A phenylalanine on a target helix sits at the middle of this binding site, with valines, a serine and charged side chains around it. The target is a PA2169 family four-helix-bundle protein from Verrucomicrobiaceae, and the binder is an 89-residue minibinder.

Target sequence: MTTTPIETPDQEEVLSTLENLIEITRDGQEGFAQAAEHASSSDLKALFTGYSSERARMVSELQVLERQHGKTEVDHTGSLTGGLHRAWINLRAAVATREDQAILEEAERGEDAAVKAYEEALSPNHSVLPVSVSFVLERHLSSVQAAHDEVRNRRDSGKYNTPAPSN

Starting binder: GMTPDQIVDQLHDQLAQVFIDAENDPRLPYEDLVASVESHFRSAMARLRAAGASPEQLQQARTFRSRAQRRLRIAEARAQAARRARGLN

Backbone model:
């Protein structure tokens, strides 16, 4: 394989990357909102509510990056983010169990997908991103990694294996 | 007065703005961008300490500084490589 010329950021590739991350991050926002609604433990409700709010802020930050890199205001609010929902695919089944353990298992899988999406965008093998973009994405990766690790730790703790408490 | 978390968020935004400015004005020397990152970092650390920030919050600021400086080094290296390739054409 021949070496390629020195790469510079390509606006269409930057915007495509940001839109993919917006989709994954919105999935997390919605997934954590549903997890918070259906969790039995008050500490999990608080944790998931916080993560959902954090994901909403991250979506807003990604949208600012899109505007800074050439997306018009007309295309901003819904142009390319619809149609694909690849994370949290078992969320409805998990919340139907009313078991905090099942919700934690689905949240871990959803956050693992988000970690992988951000790692791929930041990979040396990915197309060149502007520094303004990659700097923000590194903070986002830290946030999704921290949430993933916390959810995994709680999933593995055994504390939430108990069926939902009766009233 | 800003909370420590607000100071950390402000630092991150200030460092992100350094990169936007650099991307919009290629005449800005690399050394000035490095100095701007250091200036924002020193100011944020002073404010965090005055606000009683936790060790974790101080570490967040140090991490942002380290990431920003690494990203500047990568961008400078790429810019020099691109300039050399253009001169070879």
């Amino acid at each position: 394989m021949t070496t390629t010329p020195i790469e510079t950021p390509d606006q269409e590739e930057v915007l495509s990357t940001l839109e993919n991350l917006i989709e994954i991050t919105r999935d997390g926002q919605e997934g954590f909102a549903q997890a918070a609604e259906h969790a039995s433990s008050s500490d999990l409700k608080a944790l998931f509510t916080g993560y959902s709010s954090e994901r909403a802020r991250m979506v807003s930050e990604l949208q600012v990056l899109e505007r800074q890199h050439g997306k018009t205001e007309v295309d901003h609010t819904g142009s390319l983010t619809g149609g694909l929902h690849r994370a949290w695919i078992n969320l409805r089944a998990a919340v139907a169990t009313r078991e905090d353990q099942a919700i934690l298992e689905e949240a871990e899988r959803g956050e693992d997908a988000a970690v992988k999406a951000y790692e791929e965008a930041l990979s040396p093998n990915h197309s060149v991103l502007p520094v303004s973009v990659s700097f923000v994405l590194e903070r986002h990766l830290s946030s999704v990694q921290a949430a993933h690790d916390e959810v995994r730790n709680r999933r593995d703790s055994g504390k939430y294996n108990t069926p939902a408490p009766s009233n | 007065g800003m909370t420590p978390d607000q100071i950390v968020d402000q630092l991150h935004d200030q460092l992100a703005q350094v990169f936007i400015d650099a991307e919009n004005d290629p005449r800005l020397p690399y050394e000035d961008l490095v100095a701007s990152v250091e200036s924002h970092f020193r100011s944020a650390m002073a404010r965090l300490r005055a606000a009683g920030a936790s060790p974790e919050q101080l570490q967040q600021a140090r991490t942002f500084r380290s990431r920003a400086q690494r990203r500047l080094r990568i961008a400078e290296a790429r810019a020099q490589a691109a300039r050399r390739a253009r001169g070879l054409n």

That phenylalanine, F135, faces binder helices 1 and 3. All structures here are computed, so every effect on binding is a prediction rather than a measurement. Each candidate changes the binder and is compared with the baseline, the best design so far.

Q: What does R71G, in helix 3, do to the starting design?

A: Predicted binding is far weaker. R71 lies against target V131, S134 and E138 and forms a salt bridge with E138. Glycine removes the side chain, and in this background apparently nothing compensates.

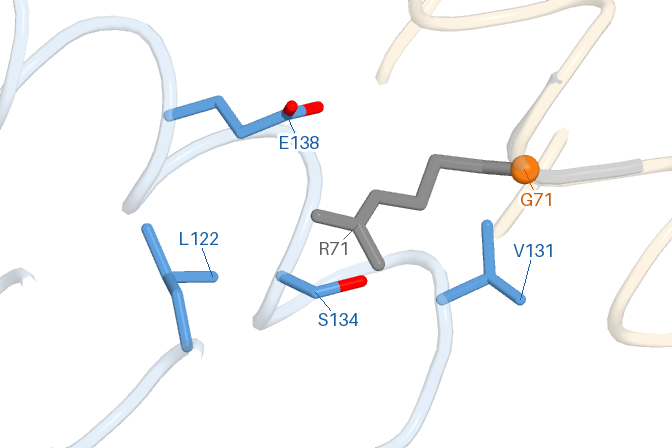
R71G beside target V131, S134 and E138, with the old side chain gray, the new residue orange and target residues blue. Throughout, dashed lines are the polar contacts of just the one model drawn; some don't hold up in repeat predictions, and the text doesn't count them.

Q: How does R78M, further along that helix, fare?

A: It scores far below the baseline. R78 touches V128 in a target loop. Methionine keeps much of the length without the charge, but the variant has no reliable docking arrangement, and the original contact hardly explains so large a loss.

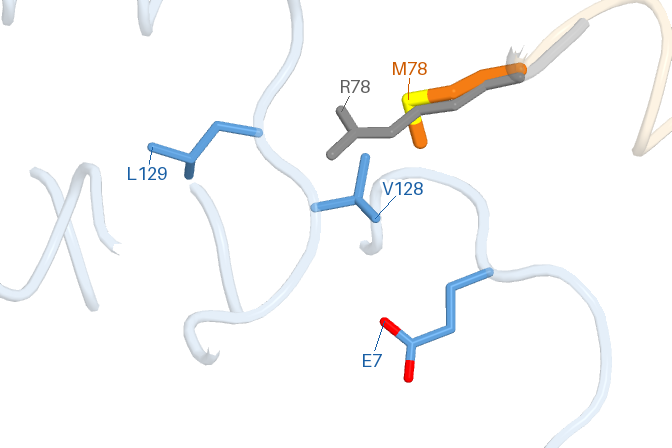
R78M near target E7, V128 and L129.

Q: What follows from L15K in helix 1?

A: The candidate is a much poorer predicted binder. L15 rests against target F135, and lysine probably pays a penalty for bringing a charge into this nonpolar contact.

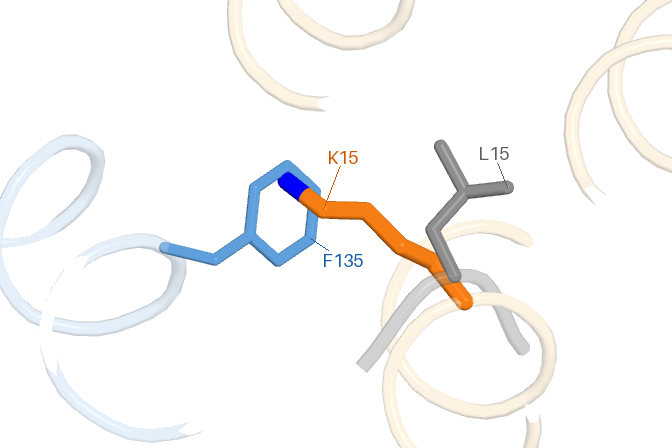
L15K next to target F135.

Q: What is the effect of E23S?

A: The predicted effect is strongly negative. E23 touches target P130 and hydrogen-bonds to the backbone of V131 and S132 and to the S132 side chain. Serine can also form hydrogen bonds, but is likely too short to reach these partners.

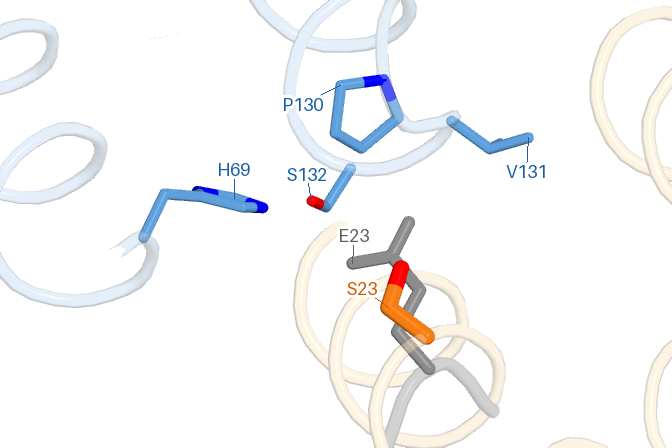
E23S with target P130, V131 and S132.

Q: How do L15F and A68W perform together?

A: The pair is predicted to bind far more weakly. L15 and A68 meet target F135 from different helices. Larger rings may crowd the space it occupies, though neither change can be blamed individually.

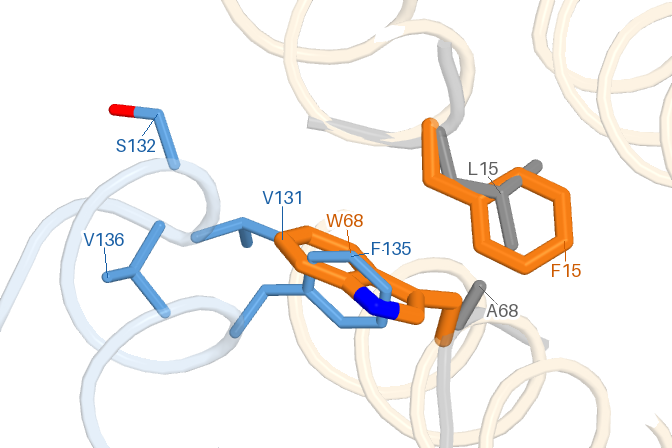
L15F and A68W around target V131, S132, F135 and V136.

Q: R67K keeps the positive charge. How does it compare?

A: Predicted binding is much weaker. R67 lies along target F135 and E138 and hydrogen-bonds to S142. Lysine is shorter and lacks the flat guanidinium group, so it may be unable to do both jobs.

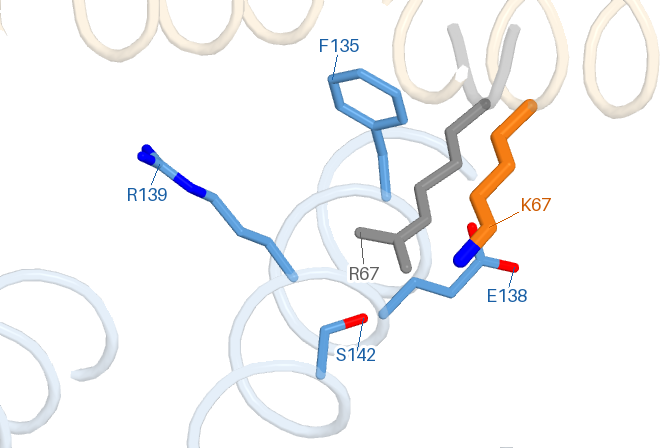
R67K among target F135, E138, R139 and S142.

Q: What happens when F19W swaps one aromatic side chain for another?

A: The candidate scores far below the baseline, which is still the starting design. F19 fits against target V131, S132 and F135, where the larger indole plausibly lacks room.

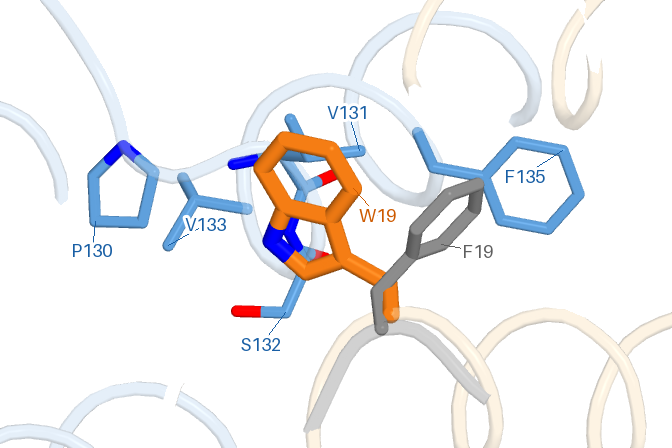
F19W facing target V131, S132 and F135.

Q: What happens when I20L swaps one aliphatic side chain for another?

A: Predicted binding is stronger, and this becomes the baseline. Leucine touches target Q68 and S132, just as isoleucine does, so the contacts do not explain the gain. Leucine's greater preference for helices may contribute.

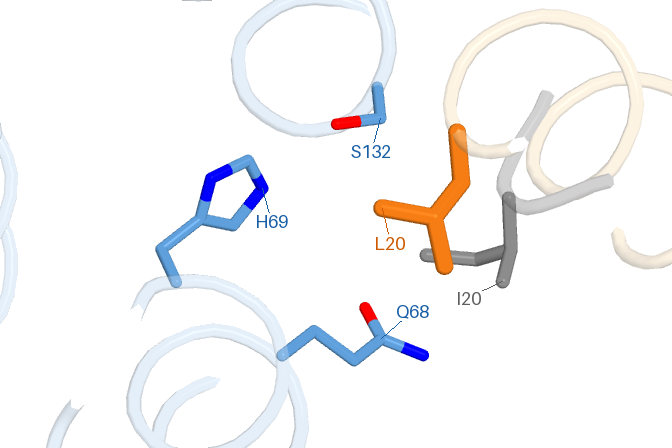
I20L beside target Q68, H69 and S132.

Q: With L20 carried forward, what do A16R and R83Q do?

A: They give a far poorer predicted binder. A16 sits against target F135, while R83 only grazes target T3. A bulky, charged arginine beside F135 is the likelier culprit, but the pairing leaves that unproven.

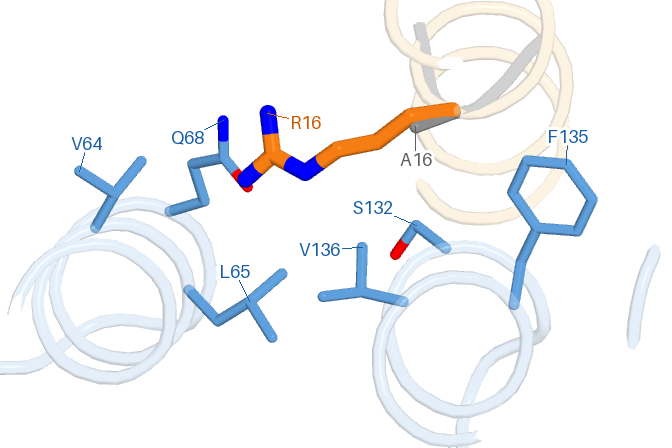
A16R near target Q68, S132, F135 and V136.

Q: What about the charge reversal R83E alone?

A: The predicted effect is negative. The faint contact with target T3 disappears, and binder R78 also leaves target V128. The reversal may disturb how this end of helix 3 lies against the target.

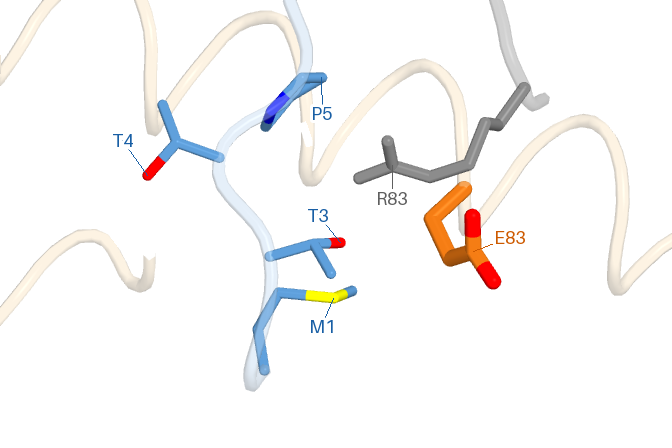
R83E with target M1, T3, T4 and P5.

Q: How does R78M behave now that L20 is present?

A: It is again predicted to bind far more weakly. The baseline's R78 touches target V128, while the variant cannot be placed with confidence. The repeat suggests that arginine's charge or polar tip matters here.

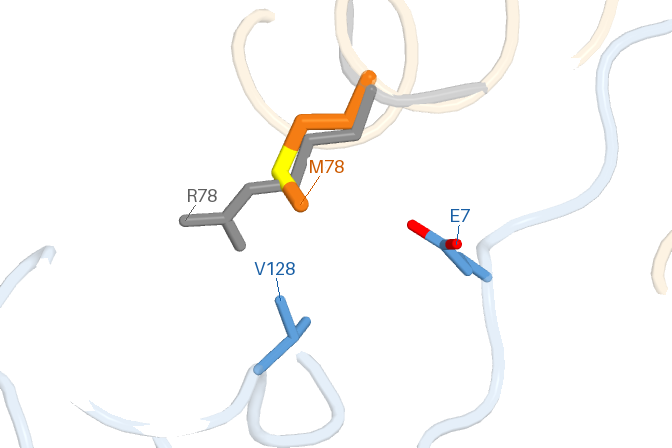
R78M beside target E7 and V128.

Q: Where does D9S rank?

A: It scores below the baseline. D9 forms a salt bridge with target R139, which serine only brushes. Losing that charge pairing is the probable cost.

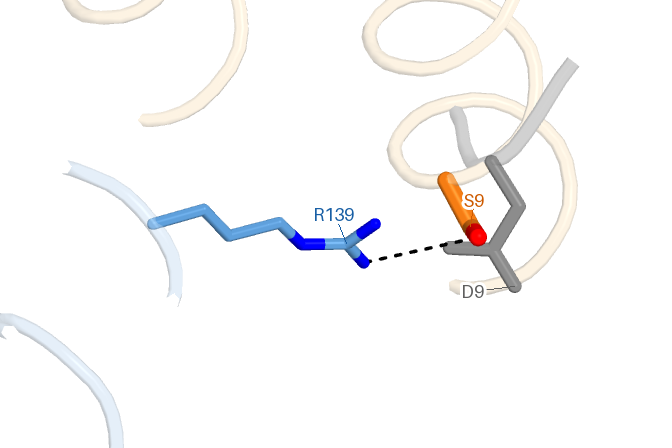
D9S opposite target R139.

Q: What comes of combining L15F with R70I?

A: Predicted binding is far weaker. L15 contacts target F135, and R70 forms a salt bridge with target E138 that isoleucine cannot make. Crowding, the lost charge or both could be responsible, since L15F is not tested alone.

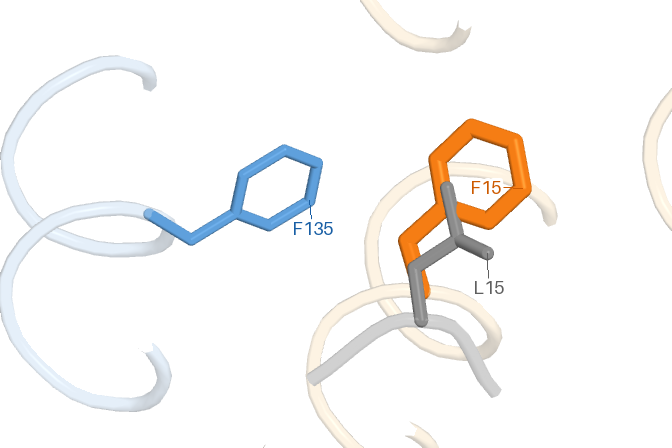
L15F next to target F135.

Q: What does R71M do?

A: It makes a better predicted binder and is carried forward. Methionine gives up the salt bridge but still lies against target V131, S134 and E138, and it also reaches F135. This nonpolar packing seems to outweigh both the missing charge and the loss of binder R78's contact with target V128.

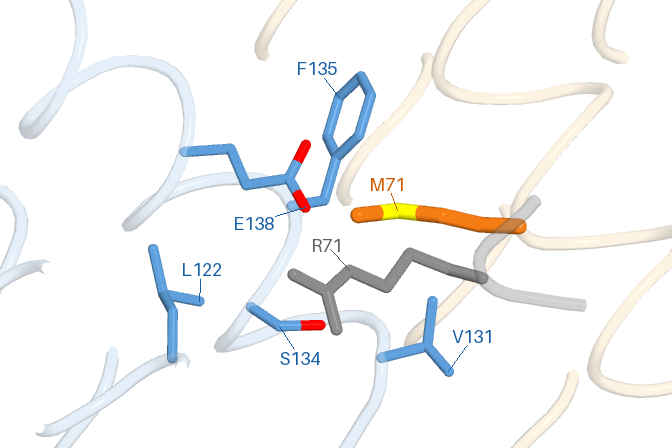
R71M among target V131, S134, F135 and E138.

Q: How do N24R and M71G fare together?

A: The pair is predicted to bind more tightly and becomes the baseline. N24 has no lasting target contact, whereas R24 hydrogen-bonds to the backbone of target Q68. G71 gives up methionine's packing and only skims target V131, but the binder shifts: its I74 meets V131, its R78 hydrogen-bonds to the backbone of target L129, and its A81 touches target I6.

These new contacts may explain why glycine is tolerated here despite its heavy cost in the starting design. Neither change can be credited alone.

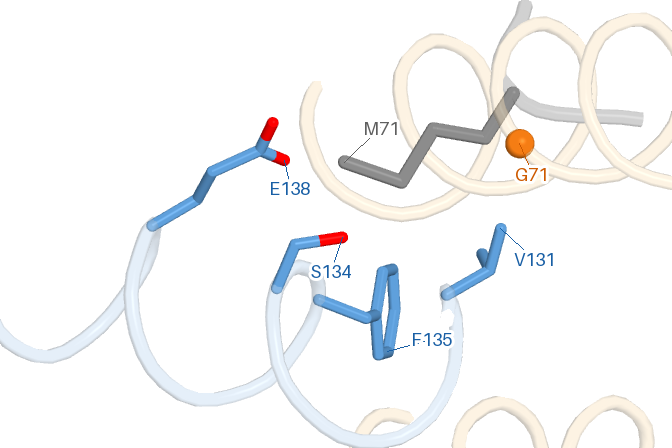
M71G with target V131, S134, F135 and E138.

Q: What is the effect of H12Y on this baseline?

A: The predicted effect is strongly negative, so H12 stays. The histidine nestles against target F135, V136 and R139 and hydrogen-bonds to the F135 backbone. The longer tyrosine probably cannot reproduce that geometry.

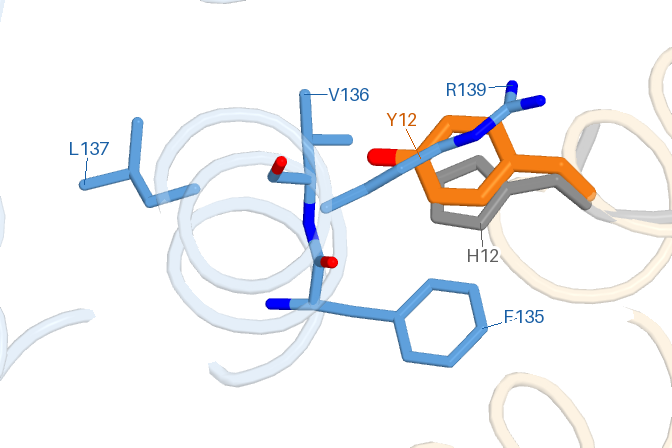
H12Y facing target F135, V136 and R139.

The best design overall carries I20L, N24R and R71G relative to the start, and is a far better predicted binder, with a confidently modelled interface.

Final binder: GMTPDQIVDQLHDQLAQVFLDAERDPRLPYEDLVASVESHFRSAMARLRAAGASPEQLQQARTFRSRAQRGLRIAEARAQAARRARGLN

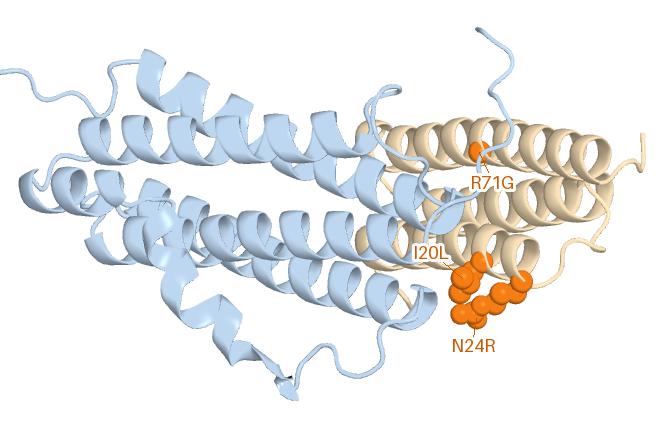
The final complex, with the target pale blue, the binder pale orange and side chains that differ from the start as orange spheres.

The predictions favor a close nonpolar fit around target F135, built from binder L15 and F19 with small alanines at 16 and 68. Around it they favor polar side chains of the right reach: H12 for the F135 backbone, E23 for target V131 and S132, and R67 for target E138 and S142. Complementary charges line the edge, with binder D9 opposite R139 and binder R70 opposite E138.

Near target Q68, the preferred design has leucine at 20 and arginine at 24, while its R78 and A81 reach the target's loops. Position 71 depends on context: methionine scores above arginine, and glycine is favored only alongside L20 and R24, in a shifted arrangement where binder I74 covers target V131.

The predictions disfavor added bulk or new charge in the cluster around F135, serine at 9 or 23, methionine at 78 and glutamate at 83. Even conservative changes such as R67K and F19W carry large predicted costs, so shape and reach appear to matter as much as chemical class.